A phenylalanine on one of the target's strands sits in the middle of this site, in a patch of alanine, valine and leucine side chains with a glutamate off to one side. The target is a KTSC domain-containing protein from Alphaproteobacteria, possibly just one domain of it, and the binder is an antibody Fv. Every structure and binding outcome here comes from prediction, not measurement.

The target sequence is: MKKTLFAVFALSLVAFDAHAISRHDIAGMSCSHVQGIVRAEGAAILRYPSPRNPSLTLYDRFVAHGGYCQIDEEAVAFFVPTADTASCAVLKCQPRIFQPFGDD

The starting design, numbered sequentially along each chain, is: VH: EVQLVQSGGGLVKPGGSLRLSCAASGITLSNYRMSWVRQAPGKGLEWVSVIYTSGSTYYADSVKGRFTISRDNSKNTLYLQMNSLRAEDTAVYYCARGLTSRVTSNNFAYWGQGTLVTVSS VL: DIQMTQSPSSLSASVGDRVTITCRASQSIKGYLNWYQQKPGKAPKLLIYAASLLQSGVPSRFSGSGSETEFTLTISSLHPDDFATYYCQQGTYKLPITFGQGTKVEIK

Co-folded model of the target and the binder:
């Protein structure tokens, strides 16, 4: 009885963080404001106009640091347009470049 | 904990040769772009050479044809072979690693402690 | 080659001062600009990458801004530990990798 209750509680805690991610339209924001959002929330979806075609909206997931990436990923700098700069730095999770034929 | 431990410096006469070593721990060195950066006494920083994860190597014009960057994956060690040394090669030499394994940008997040190379008569 | 020019070459400041160092690139480098701190006898330490991202463990009094060709490192309130030489470096994929000439921050 007590063992089953603890298992249910543990699963609820694990699932909690998987559900909450905010989406933000950033074209009217400053770079510092955008970076503040990502830092405060840990991970966020940012929507921004395509640099090549401004009528097209792009979006992606950005993170505060590599701890919000999967174990085989790393946080890499990526630039998004904001109100005050075309090159606002944010972090995006990307697969590591790895050659699997050697010992670690 | 990532550590880069350097060795192999010293005093050498012009025209001589020297091999610098940079032993890595806490990472697999071949998964990262690795560089040598030098600093002459009282002067600024100068990039010397880079080896990419692919094995491709590149050099500053001032050392091209005289210096060779390489790595030994079994020893997890980066090398700089310096031949035909000149007085202007006198510097502290640092090995350095980028923040990520990606090749899309160049930064130096981790540094060895530095090795002094003195080239004089 | 992309040439990096820092200003000033040196400055004197007191603890608590706001310090600003500028870096100019000879051509656009977008946001690919890194800042380093170096103390005598020590290896350089990465402070800021991608113009404005703080490296892990760097105090929040350090900040970076700018894009394209003009960049600024700011120390909002100078601490005794901040007396050092600071270097900018263009971080594009383009070779050769180049540094600014350095800015020495000294005690007034």
């Amino acid at each position: 009885m007590k063992k089953t209750l603890f298992a249910v509680f543990a699963l609820s805690l694990v699932a909690f963080d998987a559900h909450a991610i905010s989406r933000h339209d950033i074209a009217g924001m400053s770079c510092s404001h955008v970076q503040g959002i990502v830092r405060a929330e840990g991970a966020a979806i940012l929507r921004y106009p395509s640099p090549r075609n401004p009528s097209l909206t792009l979006y992606d997931r950005f993170v505060a640091h590599g701890g919000y990436c999967q174990i085989d990923e790393e946080a890499v700098a990526f630039f998004v347009p904001t109100a005050d700069t075309a090159s606002c730095a944010v972090l995006k999770c990307q697969p590591r470049i790895f050659q699997p034929f050697g010992d670690d | 904990e990532v550590q880069l431990v350097q060795s192999g410096g010293g005093l050498v006469k012009p025209g001589g040769s020297l091999r610098l070593s940079c032993a890595a721990s806490g990472i697999t060195l071949s998964n990262y772009r690795m560089s040598w950066v030098r600093q002459a006494p009282g002067k600024g920083l100068e990039w010397v050479s880079v080896i990419y994860t692919s094995g491709s190597t590149y050099y500053a014009d001032s050392v091209k044809g005289r210096f060779t960057i390489s790595r030994d994956n079994s020893k997890n060690t980066l090398y700089l072979q310096m031949n035909s040394l000149r007085a202007e090669d006198t510097a502290v030499y640092y090995c350095a690693r980028g923040l990520t394994s990606r090749v899309t940008s160049n930064n130096f997040a981790y540094w060895g402690q530095g090795t002094l190379v003195t080239v004089s008569s | 080659d992309i040439q990096m020019t820092q200003s000033p070459s040196s400055l004197s400041a007191s603890v608590g001062d706001r310090v600003t160092i500028t870096c100019r690139a000879s051509q656009s480098i977008k946001g690919y600009l890194n800042w380093y701190q170096q103390k005598p006898g020590k290896a350089p330490k990465l402070l800021i990458y991608a113009a404005s991202l703080l490296q892990s463990g760097v105090p929040s009094r350090f900040s970076g801004s700018g894009s394209e060709t003009e960049f600024t490192l700011t120390i909002s309130s100078l601490h005794p530990d901040d007396f050092a030489t600071y270097y900018c470096q263009q971080g594009t994929y383009k070779l050769p990798i180049t540094f600014g000439q350095g800015t020495k921050v000294e005690i007034k």

At the outset, the light chain covers the strands. Light Tyr32 and Ala50 lie against that phenylalanine, target Phe79, while light Tyr49 and Leu53 meet target Leu91, with Leu53 also reaching Ala89. Light Ser52 and Ser67 hydrogen-bond to target Gln35 and Thr85, respectively. The heavy chain's CDR-H3 works the other side, between target Glu74 and Ile97.

The first trial makes heavy T100D+S101H in CDR-H3, and the predicted interaction is far weaker than the starting design's. Heavy Thr100 rests against target Glu74, and heavy Ser101 hydrogen-bonds both to that glutamate and to the backbone of target Ile97. After the change, Asp100 only grazes target Gly66, His101 has no lasting partner, and the binder shifts, pulling heavy Arg102 off its original contacts. An acid beside Glu74 and a ring in place of a small hydroxyl side chain are both plausible culprits.

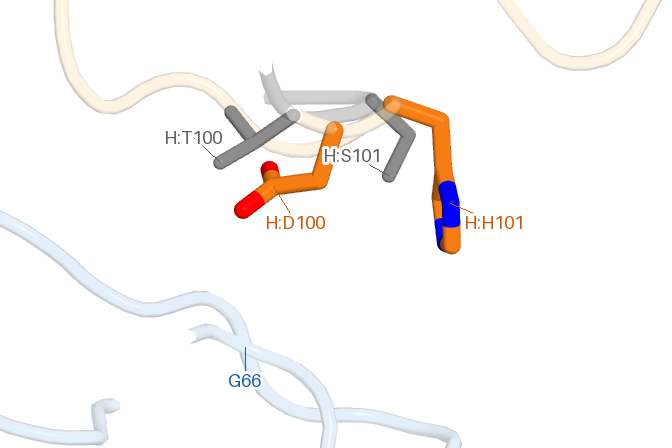
Heavy T100D+S101H near target Gly66, with the old binder laid onto the new pose, old side chains in gray, new ones in orange and target residues in blue. Only one of the repeated predictions is pictured each time, with dashes for its possible hydrogen bonds; the text follows the consensus of the predictions, so the two can differ.

The heavy T28S+S101T variant seems, by prediction, to have higher affinity than the starting design. Heavy position 28, in CDR-H1, makes no stable contact with either side chain. Heavy Thr101 keeps the serine's hydrogen bonds to target Glu74 and the Ile97 backbone, and now also nestles against Glu74. Keeping the hydroxyl while adding a methyl group is the likelier source of the gain, though neither change is tried alone. Both carry forward in the best design so far.

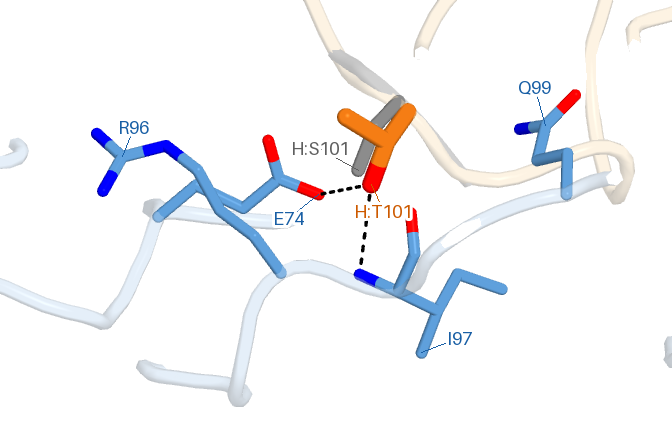
Heavy S101T with target Glu74, Arg96, Ile97 and Gln99.

Heavy R102Y, the next position along CDR-H3, behaves in the model as a binder about equivalent to the best design so far. The arginine lies across target Val76, Gln94 and Ile97 and hydrogen-bonds to the Pro95 backbone. Tyrosine does all of that, adds contact with target Glu74 and Pro95, and hydrogen-bonds to Gln94. I infer that a large side chain with a polar tip serves here whether or not it is charged. The extra contacts bring no clear gain, and arginine stays.

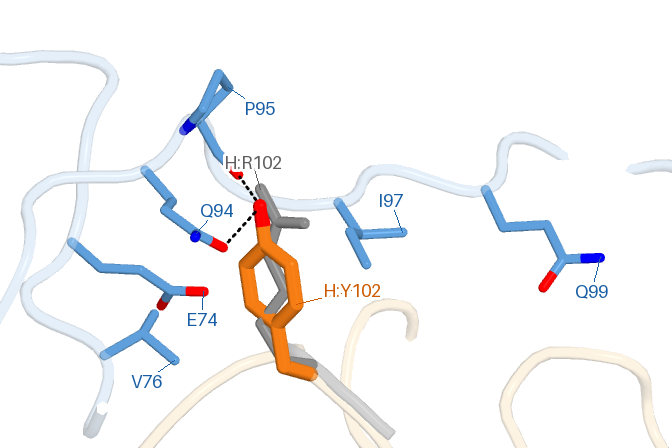
Heavy R102Y among target Glu74, Val76, Gln94, Pro95, Ile97 and Gln99.

Carrying light L53A in CDR-L2, the binder is predicted to interact far more weakly than the best design so far. The leucine covers target Ala89 and Leu91, and with alanine there the model cannot place the antibody reliably. Because this is a single change, it marks light Leu53 as important, presumably because a methyl group is too short to bury that hydrophobic patch. The leucine is retained.

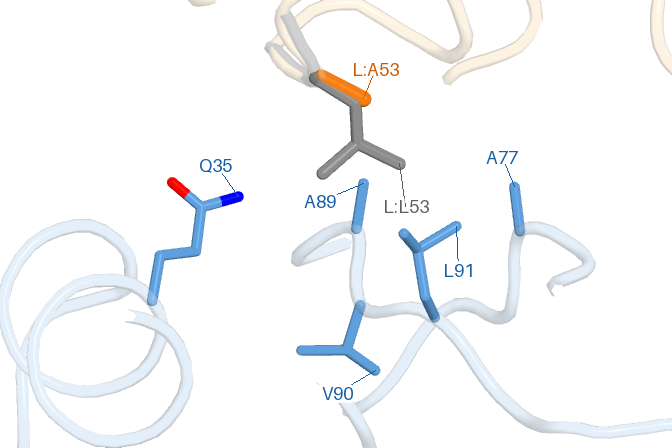
Light L53A laid onto the earlier design's pose, with target Gln35, Ala77, Ala89, Val90 and Leu91.

For heavy S30H with light S52N+L53T, the computed affinity is far lower than that of the best design so far. Heavy Ser30, in CDR-H1, has no regular contact to lose, but the light changes replace both the serine bonded to target Gln35 and the leucine over Ala89 and Leu91. No trustworthy pose emerges, so the new contacts are unknown. Given the alanine result, a shorter, more polar threonine at light 53 could be explanation enough. None of the three is kept.

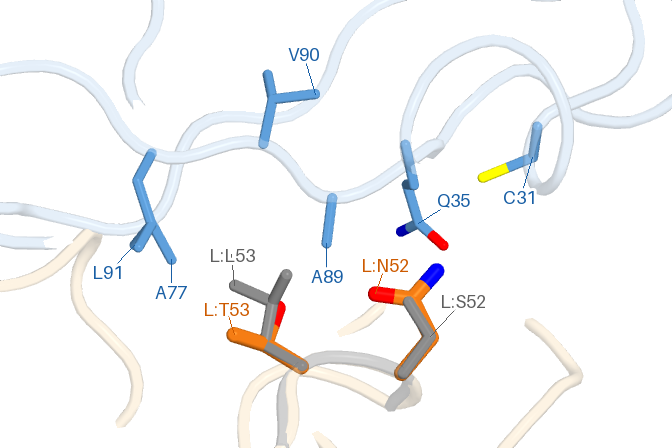
Light S52N+L53T laid onto the earlier design's pose, with target Cys31, Gln35, Ala77, Ala89, Val90 and Leu91.

Light G31I, in CDR-L1, is modelled as a severely compromised binder. The glycine only brushes target Phe79 and Ser87, yet with isoleucine the placement of the whole Fv becomes uncertain. There may be no room for a branched side chain so near the target, or the loop may need a backbone conformation that glycine adopts easily. Either way, sparse contact does not make a position free to vary, and the glycine remains.

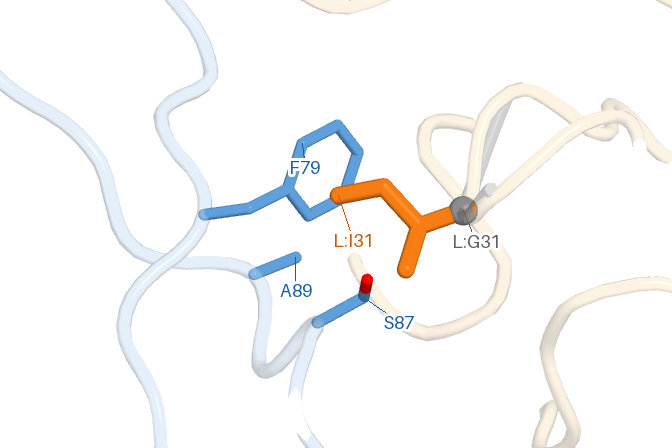
Light G31I laid onto the earlier design's pose, with target Phe79, Ser87 and Ala89.

With heavy S30Y+V103L and light A50D, the expected interaction is much weaker than that of the best design so far. Neither heavy Ser30 nor heavy Val103, in CDR-H3, engages the target consistently, whereas light Ala50, in CDR-L2, sits against target Phe79. The variant has no dependable pose. I suspect the aspartate, since burying a charge against an aromatic face is costly, but the three changes cannot be separated and all are dropped.

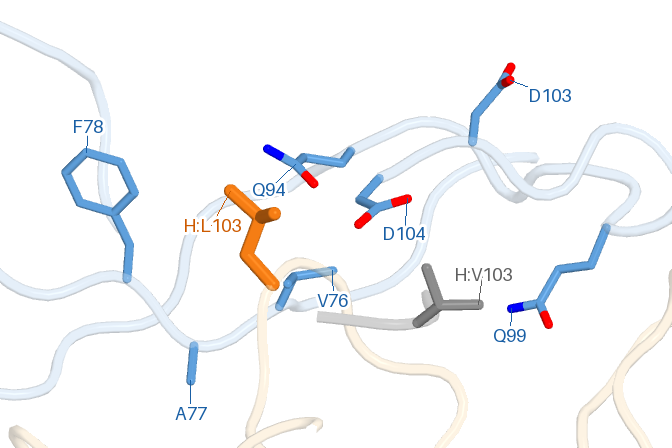
Heavy V103L laid onto the earlier design's pose, with target Val76, Ala77, Phe78, Gln94, Gln99, Asp103 and Asp104.

Heavy V103H on its own leaves the predicted affinity about the same. Where the valine has no persistent contact, histidine just skims target Asp104, the C-terminal residue. This position evidently accommodates a larger, polar side chain without profiting from it, so valine stays.

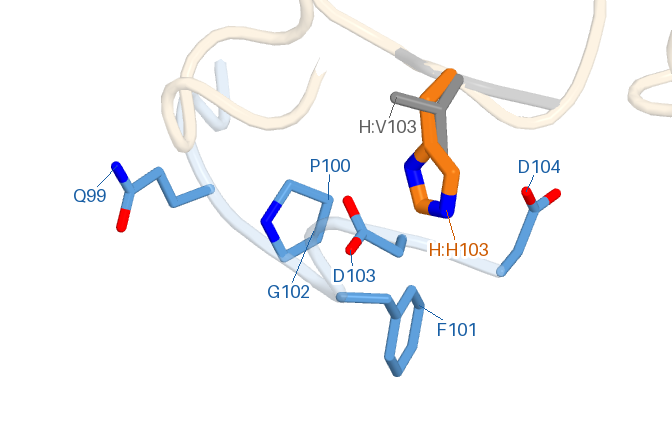
Heavy V103H beside the target stretch from Gln99 to Asp104.

Heavy T53S+T104S with light Y93D behaves as an improved binder in the prediction. In CDR-H2, heavy Thr53 leans on target Pro100, while its serine replacement only glances off Gln99. Heavy 104 in CDR-H3 and light 93 in CDR-L3 have no stable contact before or after, although heavy Asn31 gains one with target Ile97. These contacts do not really explain the improvement. All three changes enter the best design so far.

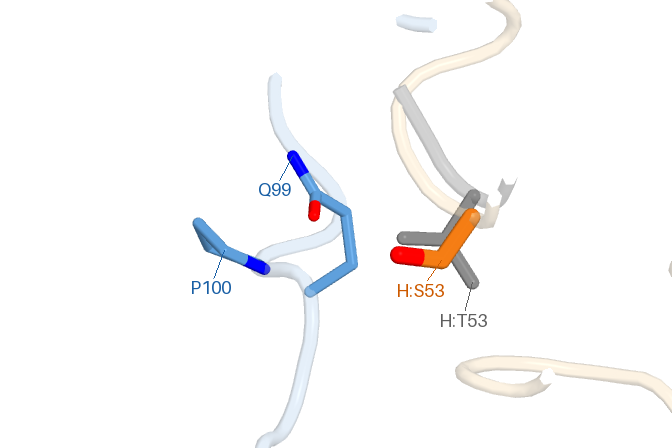
Heavy T53S with target Gln99 and Pro100.

Carrying heavy Y52R in CDR-H2, the binder forms a stronger modelled interaction than the best design so far. The tyrosine has no lasting contact, but the arginine reaches target Asp104. Its neighbours respond too: heavy Arg33 forms a salt bridge with Asp104, and heavy Ser53 gains a backbone hydrogen bond with target Gln99. CDR-H3 gives up a few contacts, with target Glu74, Val76 and Gln94. The target ends in two aspartates, and added positive charge probably helps draw that acidic tail in. This isolated change is carried forward.

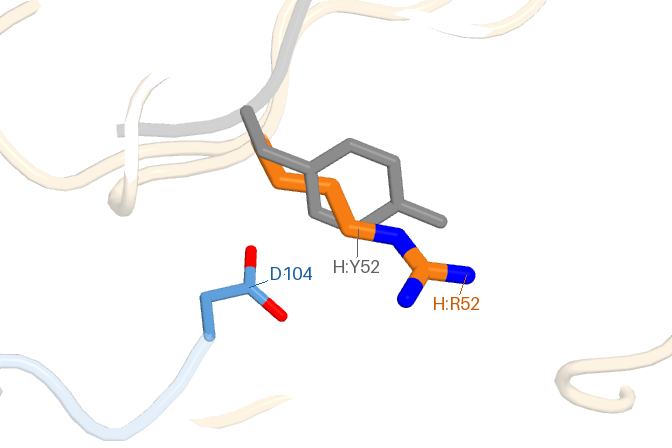
Heavy Y52R with target Asp104.

The heavy N31S+S53T and light D93S variant has a far lower predicted affinity than the best design so far. Heavy Asn31, in CDR-H1, lies against target Ile97 and Gln99 and hydrogen-bonds to their backbone, all of which the shorter serine loses. Heavy Ser53 makes backbone hydrogen bonds with target Gln99 and Asp104, but threonine manages only fleeting contact. Light 93 stays clear of the target. A loosened hold on the target's C-terminal loop is the likely cause, though the blame cannot be divided, and the changes are discarded.

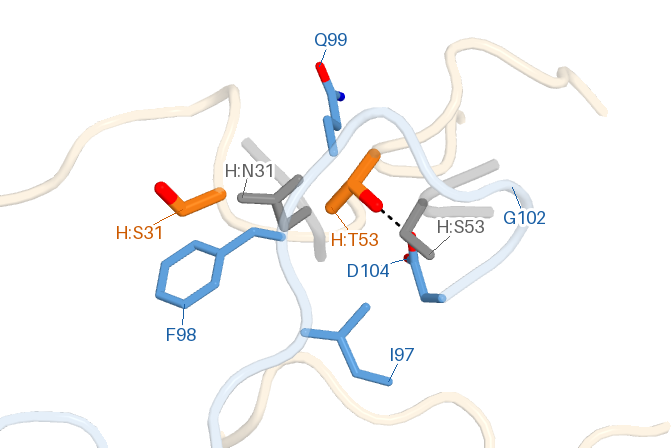
Heavy N31S+S53T with target Ile97, Phe98, Gln99, Gly102 and Asp104.

Light Y49H+A50I, where the framework enters CDR-L2, comes out of the model as a badly compromised binder. Histidine keeps only a trace of the tyrosine's contact with target Leu91, while isoleucine extends the alanine's contact with Phe79 to target Ala77 and Ala89. Across the interface, heavy Arg102 trades its backbone hydrogen bond with target Glu74 for a salt bridge, and heavy Thr100 and Thr101 lose contact with target Val76 and Ile97, respectively. Extra bulk at light 50 may lever the Fv out of position, or the lost cover on Leu91 may be what matters. Neither change is kept.

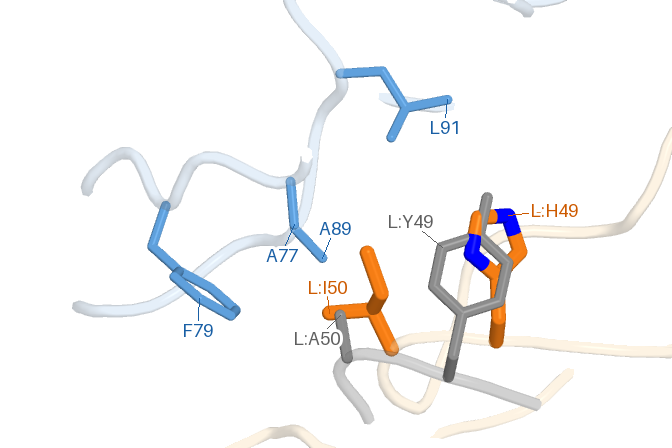
Light Y49H+A50I with target Ala77, Phe79, Ala89 and Leu91.

With heavy S54H and light S52Y, the computed interaction is far weaker than that of the best design so far. Heavy 54, in CDR-H2, merely moves its glancing contact from target Gln99 to Gly102 and Asp104. Light Tyr52 settles against target Cys31 and Ala89 but forfeits the serine's hydrogen bond to Gln35, and heavy Arg102 loses its packing with target Pro95. Swapping a short polar link for a bulky ring may be the trouble, although the histidine is not cleared. Both serines stay.

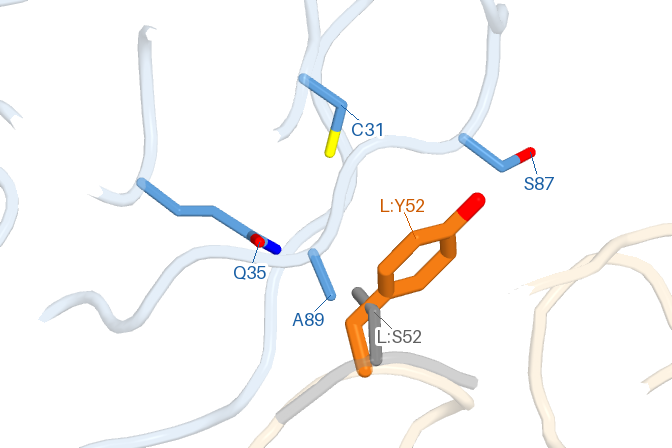
Light S52Y with target Cys31, Gln35, Ser87 and Ala89.

Heavy S104I with light S52N appears in the model to have lower affinity than the best design so far. Light Asn52 looks well suited, hydrogen-bonding to target Gln35 and to the backbone of Ser87 and Ala89. However, heavy Ser104 has by now acquired a hydrogen bond to the target Ala77 backbone, which isoleucine cannot make. Heavy Arg102 also loses packing with target Gln94 and Pro95, while new salt bridges join it to target Glu74 and heavy Arg52 to target Asp104. The disturbance in CDR-H3 plausibly outweighs these additions, and the pair is set aside.

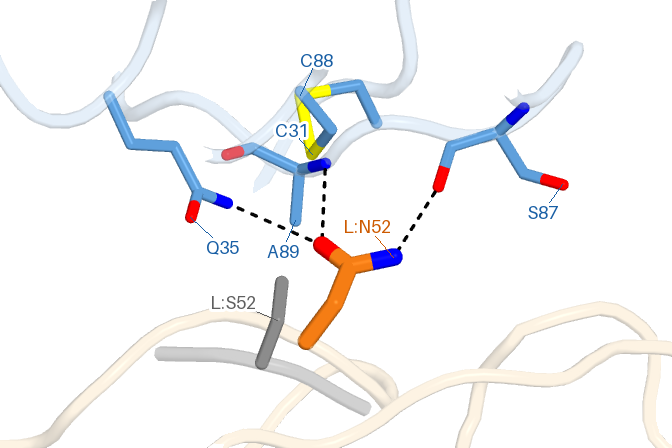
Light S52N with target Cys31, Gln35, Ser87, Cys88 and Ala89.

Heavy S54Y with light Y49F+L53F is predicted to be a greatly compromised binder. Locally, the rings all find partners: heavy Tyr54 meets target Ile97 and Gln99, where serine hardly reaches, light Phe49 keeps target Leu91, and light Phe53 adds Val90 to the leucine's contacts. But heavy Arg33 loses its salt bridge to target Asp104, and heavy Ser53 loses its backbone hydrogen bond to the same residue. The tyrosine may displace the acidic tail, though the light changes could contribute. None is adopted.

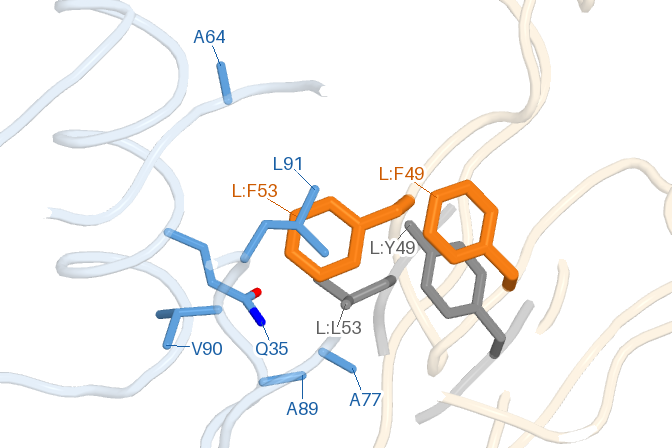
Light Y49F+L53F with target Gln35, Ala64, Ala77, Ala89, Val90 and Leu91.

The best design overall therefore carries heavy T28S+Y52R+T53S+S101T+T104S and light Y93D. It is predicted to bind far better than the start, with a confidently modelled interface.

Its sequence is: VH: EVQLVQSGGGLVKPGGSLRLSCAASGISLSNYRMSWVRQAPGKGLEWVSVIRSSGSTYYADSVKGRFTISRDNSKNTLYLQMNSLRAEDTAVYYCARGLTTRVSSNNFAYWGQGTLVTVSS VL: DIQMTQSPSSLSASVGDRVTITCRASQSIKGYLNWYQQKPGKAPKLLIYAASLLQSGVPSRFSGSGSETEFTLTISSLHPDDFATYYCQQGTDKLPITFGQGTKVEIK

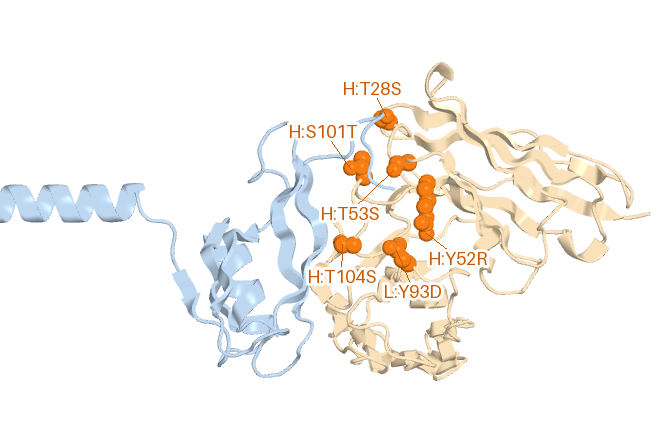
The whole final complex, with the target in pale blue, the binder in pale orange and the side chains that differ from the start as orange spheres.

Over the target's Phe79, Ala89 and Leu91, the predictions favor the hydrophobic fit the light chain begins with: leucine at 53, tyrosines at 32 and 49, alanine at 50 and glycine at 31, edged by Ser52 bonding to target Gln35. They argue against shortening light 53 or enlarging light 31 and, less directly, against charge or bulk at light 50.

Around target Glu74 and Ile97, they favor small hydroxyl side chains at heavy 100 and 101 and a large, polar-tipped one at heavy 102, either arginine or tyrosine, with heavy Ser104 bonding to the target Ala77 backbone. Along the target's tail, they favor heavy Asn31 and Ser53 as hydrogen-bond partners, and arginines at heavy 33 and 52 facing Asp104. An acid beside target Glu74 and rings at heavy 54 appear only in combinations that fare poorly, so they deserve caution. Above all, avoid gaining contacts in one place at the cost of the hydrogen bonds and salt bridge that hold the target's Glu74 and acidic tail.